Q: Which surface does this minibinder cover on its target, a response regulatory domain-containing protein from Rhodospirillales?

Target sequence: MVIDDERTVLQALNLLLEMWGYRVVTAESEGEAVDRLSIAGETPHAILADYRLREGRTGVQAIDRIRAESGAEVPGVIITGDTSTEGLRDARARGLTVLQKPVLPPHLQAVLTKVLREQPAGTA

Starting binder, 84 residues: GSYRYEIYTSIFKSEKEFLLYLKIMGVLLFNIPFEEFSDKNAYDIIMKNFKREKKKGFKIGPGVYLDKLELKDNTVTLTVRKEQ

The two are predicted to dock like this:
Amino acid sequence: MVIDDERTVLQALNLLLEMWGYRVVTAESEGEAVDRLSIAGETPHAILADYRLREGRTGVQAIDRIRAESGAEVPGVIITGDTSTEGLRDARARGLTVLQKPVLPPHLQAVLTKVLREQPAGTA
Amino acid sequence: GSYRYEIYTSIFKSEKEFLLYLKIMGVLLFNIPFEEFSDKNAYDIIMKNFKREKKKGFKIGPGVYLDKLELKDNTVTLTVRKEQ
């Protein structure tokens, strides 16, 4: 699952992840993310979300909601352009990995490989 | 410290997939719309933007810089420097 309110970046991330062989569900908001996952009928193996979303919402809030609705501790990666201690504390308190902008494709690939390796069992 | 990423073109299924990777990298690193790219100009656009950003220090995080981007032979090389 990828959540980013910037359509150009969302498209780029979608194409990159598909190139690496991942199945990707995209959303521009927390609400759209929840709706699209409900339609897909699957719990995502990982969530990649921008920290700052529209209308003051955060990717951390989106991950919290998806975890609550799925009943699973879905691993997450927060993408941020901001290194403020508050944003980092939010992500770390939930056991989320933080990736700083700009996103380097080989760095993202390494992070996702590590995150998904720690959750290999029992998923389709 | 300094570290680097090496991406070999042989890991891609085709030249077209490699060129798509370059376009994606241009979008993510430089915020260039996909519409600016063609298969013929992707390399030149990326190198032009990298050279421009490097003149002022291409900062990709607090104390983190992208020092080198090479698109050479069958390899894409990214060199990242992290200052103390």

A: It covers a largely nonpolar patch in two parts: a target helix bearing Ala12, Leu13, Leu15, Leu16 and Met19, and a proline-rich target stretch from Gln100 to His107. The binder's first helix lies across both, with loops and strands at the edges. All structures and binding outcomes here are computer predictions, not measurements.

Q: What does P62E do to the starting binder?

A: Predicted affinity is about the same. In a binder loop, Pro62 rests against target Thr83, whereas Glu62 makes a backbone hydrogen bond to target Gln100. One contact seems to offset the other, and the starting sequence remains the working design.

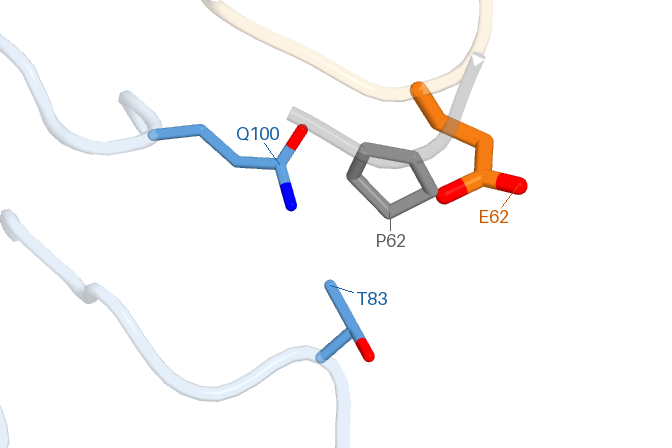
P62E near target Thr83 and Gln100, with the old side chain gray, the new one orange and target residues blue. Dashes in these pictures mark polar contacts in a single prediction; the description keeps to bonds found in a majority of the models.

Q: How about L29M/I60V?

A: This variant is predicted to bind better and becomes the working design. In the binder helix, Leu29 touches target Pro102 and Leu104, while the more flexible methionine meets Leu104 and Pro105. In a binder loop, Val60 keeps isoleucine's contact with target Pro102 and adds Leu104. The pair may fit this nonpolar stretch more closely, but neither replacement can take the credit alone.

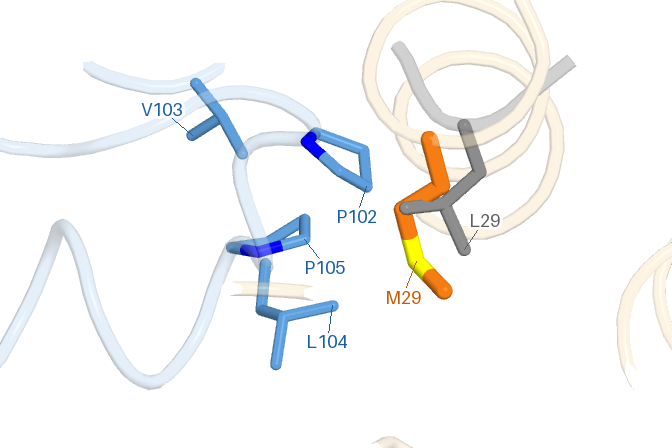
L29M beside target Pro102, Val103, Leu104 and Pro105.

Q: And L66Y, in the binder's second strand?

A: Predicted affinity decreases sharply, so leucine stays. Leu66 only grazes target Leu104, and tyrosine presses against it, but binder Tyr5 loses target Pro106 and His107, and binder Ile7 loses Pro106. The larger ring may disturb how the binder's sheet sits.

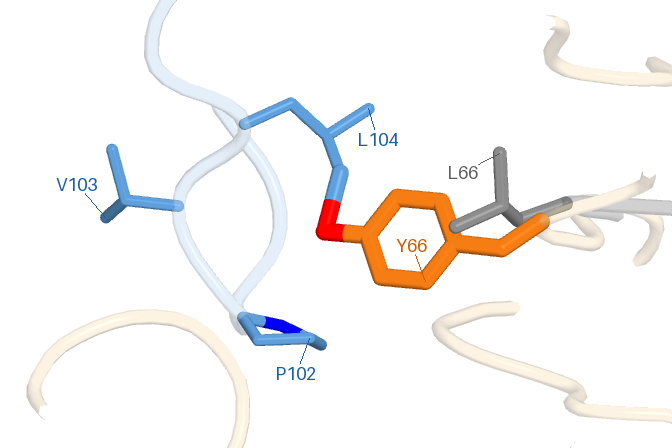
L66Y with target Pro102, Val103 and Leu104.

Q: What happens with P62N?

A: It comes out level in the prediction and is not kept. Binder Pro62 now just brushes target Gln100, and asparagine forms a backbone hydrogen bond to it. As with glutamate, that bond brings no evident advantage.

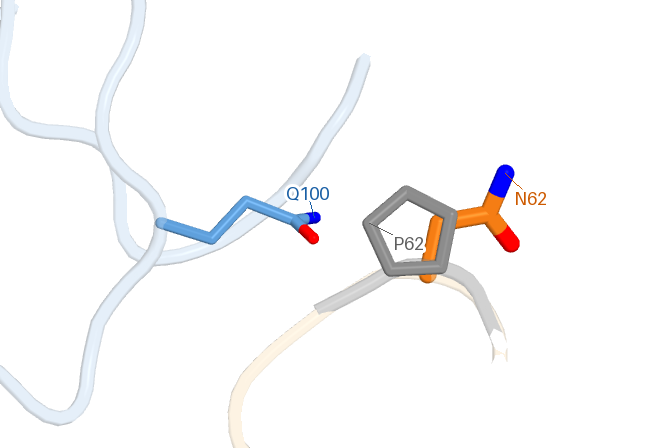
P62N next to target Gln100.

Q: What about I24Y/L28Y in the binder helix?

A: The pair is predicted to bind worse and is dropped. Binder Ile24 lies on target Ala12, Leu15 and Leu16, whereas Tyr24 meets Leu13, Leu16 and Pro105. Binder Leu28 touches target Ala12, Leu13 and Val103; Tyr28 reaches Val9, Leu13, Ile79 and Lys101, with a hydrogen bond to Asp4 and a backbone-to-backbone one with Val103.

The whole binder shifts: its Tyr8, Glu17 and Val27 gain contacts while its Tyr5 and Ile7 lose theirs. Two bulky rings may force a less suitable seating despite the new hydrogen bonds.

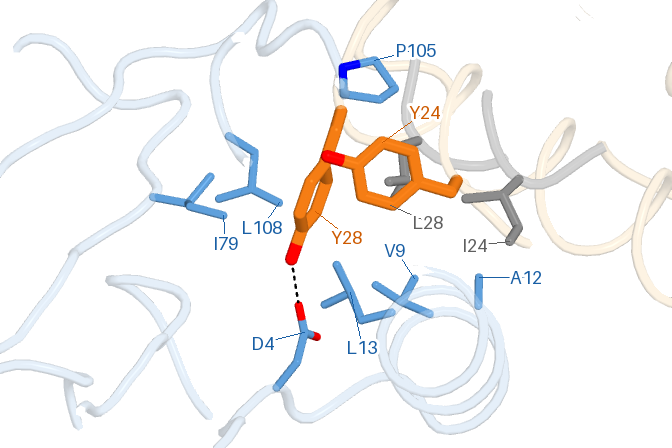
I24Y/L28Y among target Asp4, Val9, Ala12, Leu13, Ile79, Pro105 and Leu108.

Q: How does M25V/F58S fare?

A: It comes out behind in the prediction, so the working design stands. In the binder helix, Met25 sits against target Pro105, which the shorter valine hardly reaches. In a binder loop, Phe58 covers target Pro102, while serine makes no lasting contact. Uncovering these prolines is a plausible cost, though each replacement's share is unknown.

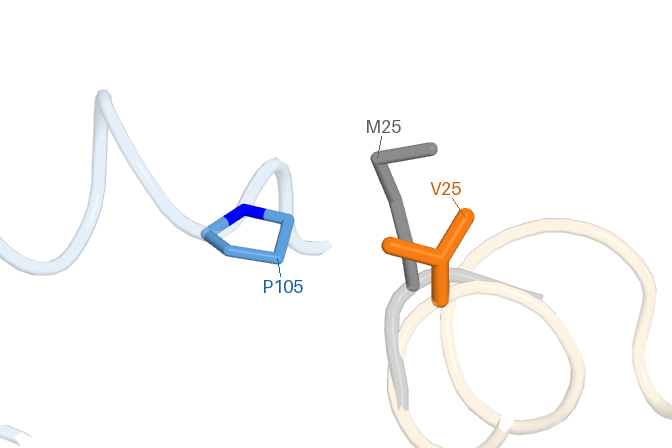
M25V beside target Pro105.

Q: What does E17D do?

A: Predicted affinity increases, and Asp17 joins the working design. Glu17, in the binder helix, leans on target Met19; aspartate, one carbon shorter, scarcely touches it. Elsewhere, binder Tyr8 takes over target Pro106 and His107 from binder Tyr5 and Ile7, and binder Val27 gains target Val9.

Drawing a charge back from a nonpolar side chain may help, but the contacts do not settle the cause. Losing the Tyr5 and Ile7 contacts is evidently not always costly.

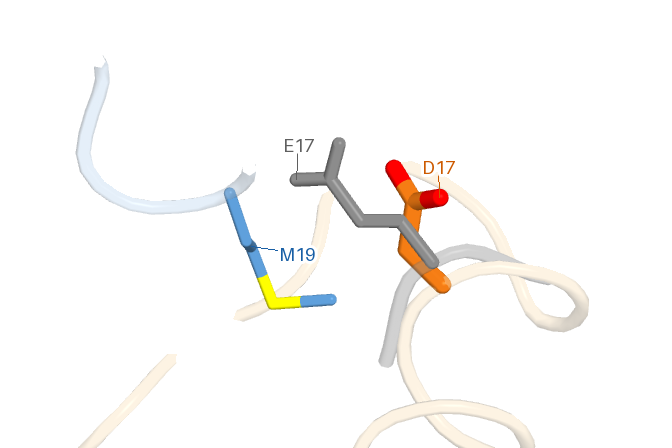
E17D next to target Met19.

Q: What if M29L restores the binder's original leucine?

A: The reversal is predicted to be harmless, though Met29 is retained. Leucine keeps target Leu104 but gives up Pro105, and binder Leu78 replaces binder Val60 against Leu104. Either nonpolar side chain appears to serve, which hints that I60V matters more in the earlier pair, although the background now differs.

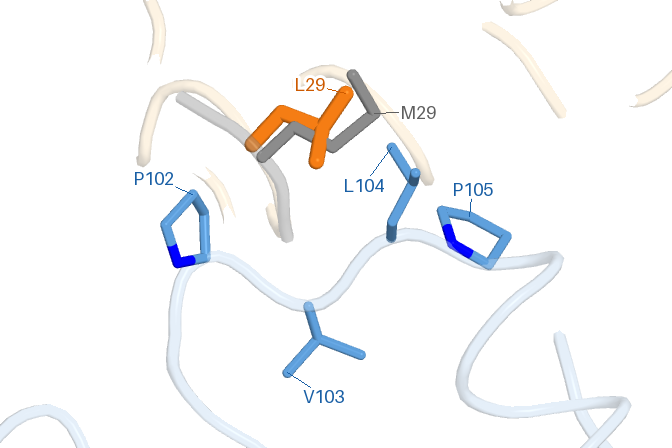
M29L with target Pro102, Val103, Leu104 and Pro105.

Q: And S10P, in the binder's first strand?

A: It is predicted to be harmful, and serine stays. Neither residue holds a contact with the target, yet binder Tyr8 loses target Pro106 and His107 as binder Ile7 regains Pro106. Proline restricts the backbone and lacks an amide hydrogen, so it may distort the strand.

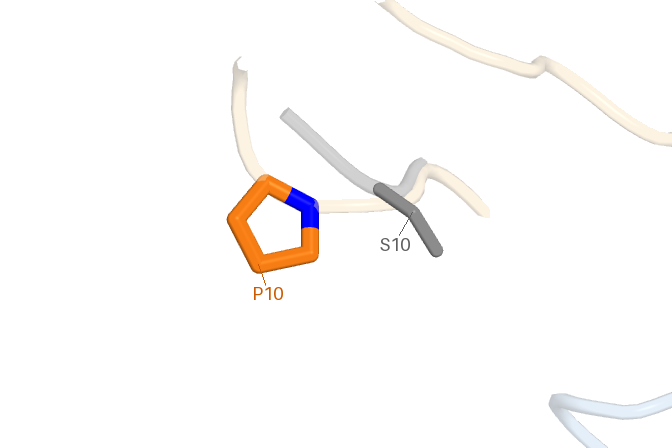
S10P, with no target residue close enough to be drawn.

Q: How does Y8L compare, on the same strand?

A: Predicted affinity hardly moves, and the working design keeps Tyr8. Tyrosine touches target Pro106 and His107, and leucine only Pro106, suggesting that the His107 contact is dispensable.

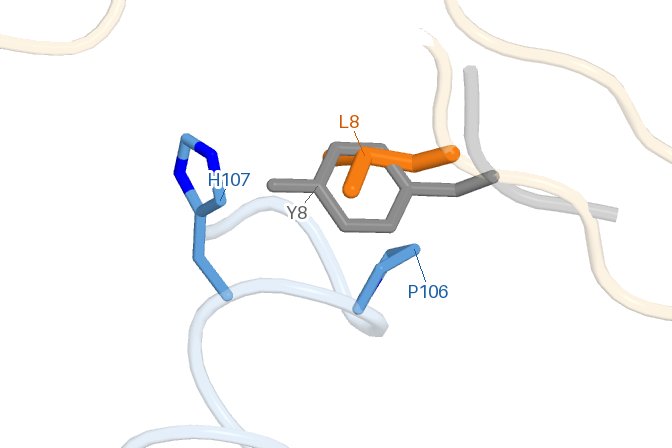
Y8L beside target Pro106 and His107.

Q: What comes of I24T/V27L?

A: This variant falls far behind in the prediction and is set aside. In the binder helix, Thr24 keeps target Ala12 and Leu16 but loses Leu15, while Leu27 keeps target Thr8 and Val9 but loses Ala12. Binder Leu28 also loses Ala12, and binder Phe34 loses target Gln11, although binder Leu20 picks up Leu15.

A smaller, polar residue and a larger neighbor probably spoil the close fit around the target's small Ala12. Their separate effects are untested.

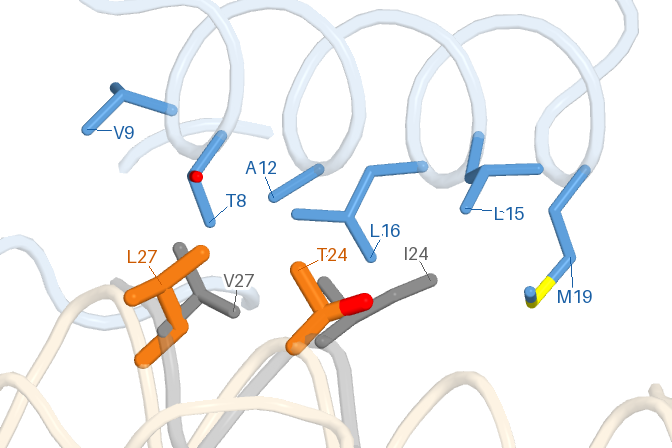
I24T/V27L against target Thr8, Val9, Ala12, Leu15, Leu16 and Met19.

Q: What about Y8A/F12Y?

A: It is predicted to bind much worse and is not adopted. Binder Ala8 keeps target Pro106 and loses His107, just as leucine does, and binder loop residue 12 touches target Met19 with either ring. These contacts do not explain so large a drop. Alanine may cover too little of the proline, or the added hydroxyl may be poorly accommodated.

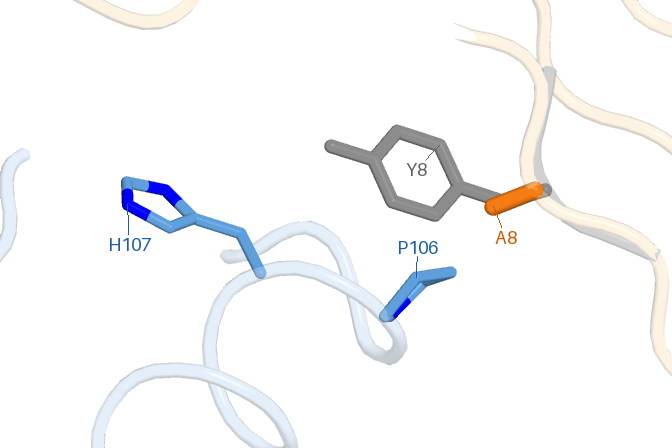
Y8A near target Pro106 and His107.

Q: How does Y21K/K59H turn out?

A: Predicted affinity decreases steeply, and both replacements are discarded. In the working design, Tyr21 on the binder helix spans target Leu16, Met19 and Pro105, while binder loop residue Lys59 only skims target Pro102. The variant cannot be placed reliably, so its contacts are unknown. Putting a charge where a ring bridges both nonpolar regions is the likelier cause, but that is an inference.

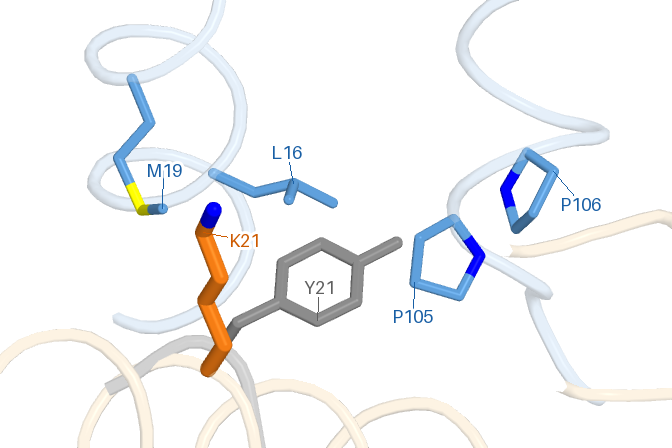
Y21K with target Leu16, Met19, Pro105 and Pro106.

Q: And Y8F?

A: The prediction is essentially unchanged, so Tyr8 remains. Phenylalanine holds target Pro106 without His107, and binder Pro62 settles against target Gln100. The tyrosine hydroxyl appears unnecessary.

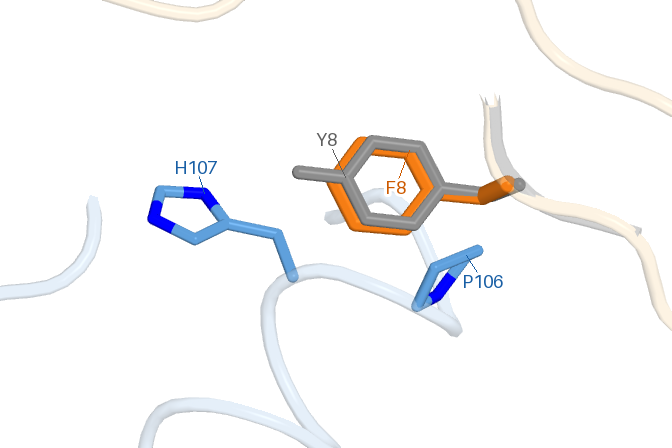
Y8F next to target Pro106 and His107.

Q: What is the effect of E15P/M29T?

A: The pair is predicted to be very harmful and is not carried forward. Both sit in the binder helix, where Glu15 has no stable target contact and Met29 touches target Leu104 and Pro105. No dependable bound arrangement emerges for the variant. Proline could disturb the helix, and threonine may be too short and polar for methionine's place.

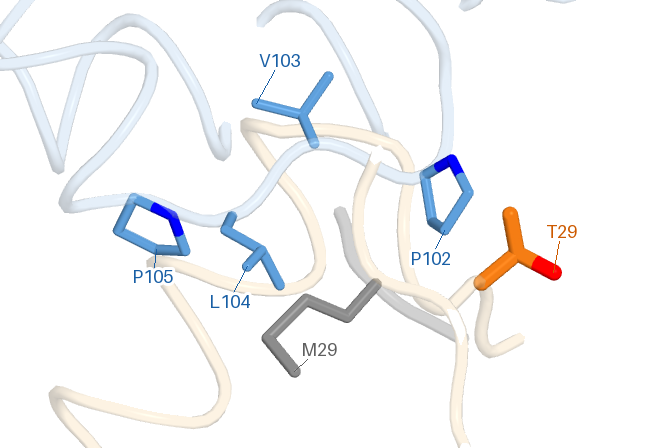
M29T, laid onto the earlier design's pose, with target Pro102, Val103, Leu104 and Pro105.

Q: What about L78F, in the binder's third strand?

A: It comes out ahead in the prediction and enters the working design. Leu78 touches target Pro106, while phenylalanine reaches both Pro106 and Leu104. The broader ring plausibly covers more of this nonpolar stretch.

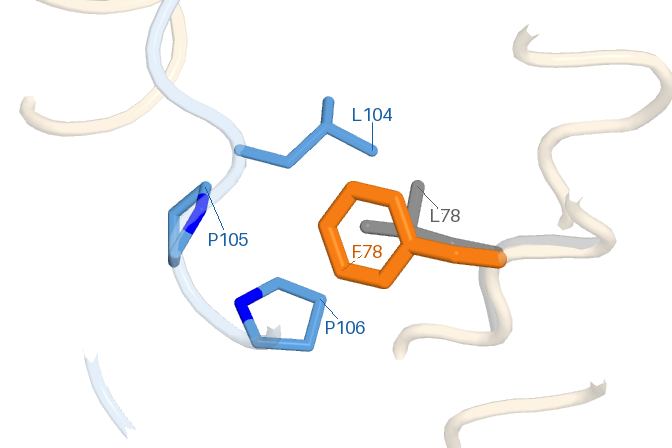
L78F beside target Leu104, Pro105 and Pro106.

Q: How does K59I do?

A: It is predicted to bind about equally well, and lysine stays. Either side chain in this binder loop makes only glancing contact with target Pro102, so extra nonpolar surface probably has little to rest on.

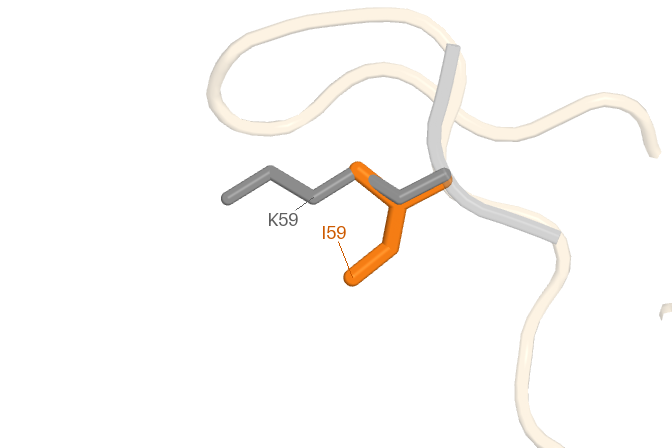
K59I, with no target residue near enough to be shown.

Q: And M29K/P62K?

A: This variant is predicted to bind far worse and is rejected. In the working design, Met29 lies against target Leu104 and Pro105, and binder Pro62 against target Gln100; with two lysines, the binder's placement is uncertain. Since position 62 tolerates glutamate and asparagine, burying a charge at 29 is the stronger suspect, though neither lysine is tested alone.

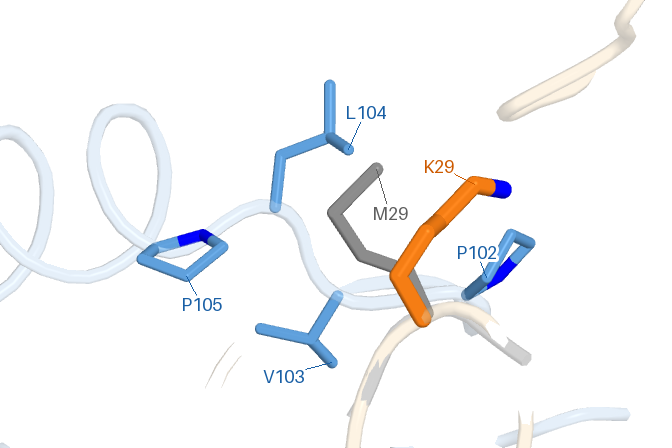
M29K near target Pro102, Val103, Leu104 and Pro105.

Q: Which design is best overall?

A: The one carrying E17D/L29M/I60V/L78F. It is predicted to bind far better than the start, with a confidently modelled interface.

Final sequence: GSYRYEIYTSIFKSEKDFLLYLKIMGVLMFNIPFEEFSDKNAYDIIMKNFKREKKKGFKVGPGVYLDKLELKDNTVTFTVRKEQ

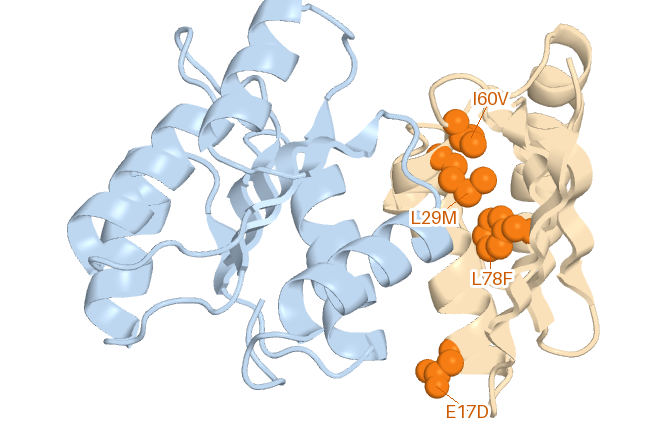
The whole final complex, with the target pale blue, the binder pale orange and side chains that differ from the start as orange spheres.

Q: What does this target want from a binder?

A: The predictions favor closely fitted nonpolar contact across both parts of the patch. Against the target helix, binder Ile24, Val27 and Leu28 supply aliphatic side chains around Ala12, with binder Phe34 alongside, while binder Phe12 and Leu20 cover target Met19. The ring of binder Tyr21 bridges to target Pro105, and at binder position 17, aspartate is favored over glutamate.

Along the proline-rich stretch, the predictions favor methionine or leucine at binder position 29, with Val60, Leu66 and Phe78 gathered around target Leu104, and binder Met25 and Phe58 retained. Binder position 8 accepts tyrosine, phenylalanine or leucine against target Pro106, while the single replacements at 59 and 62 make little difference.

They argue against tyrosine at binder position 66 and proline at 10. With less certainty, because the evidence comes from paired replacements, they also argue against resizing binder residues 24, 27 and 28, shrinking 8, 25 or 58, and placing lysine at 21 or a polar or charged side chain at 29.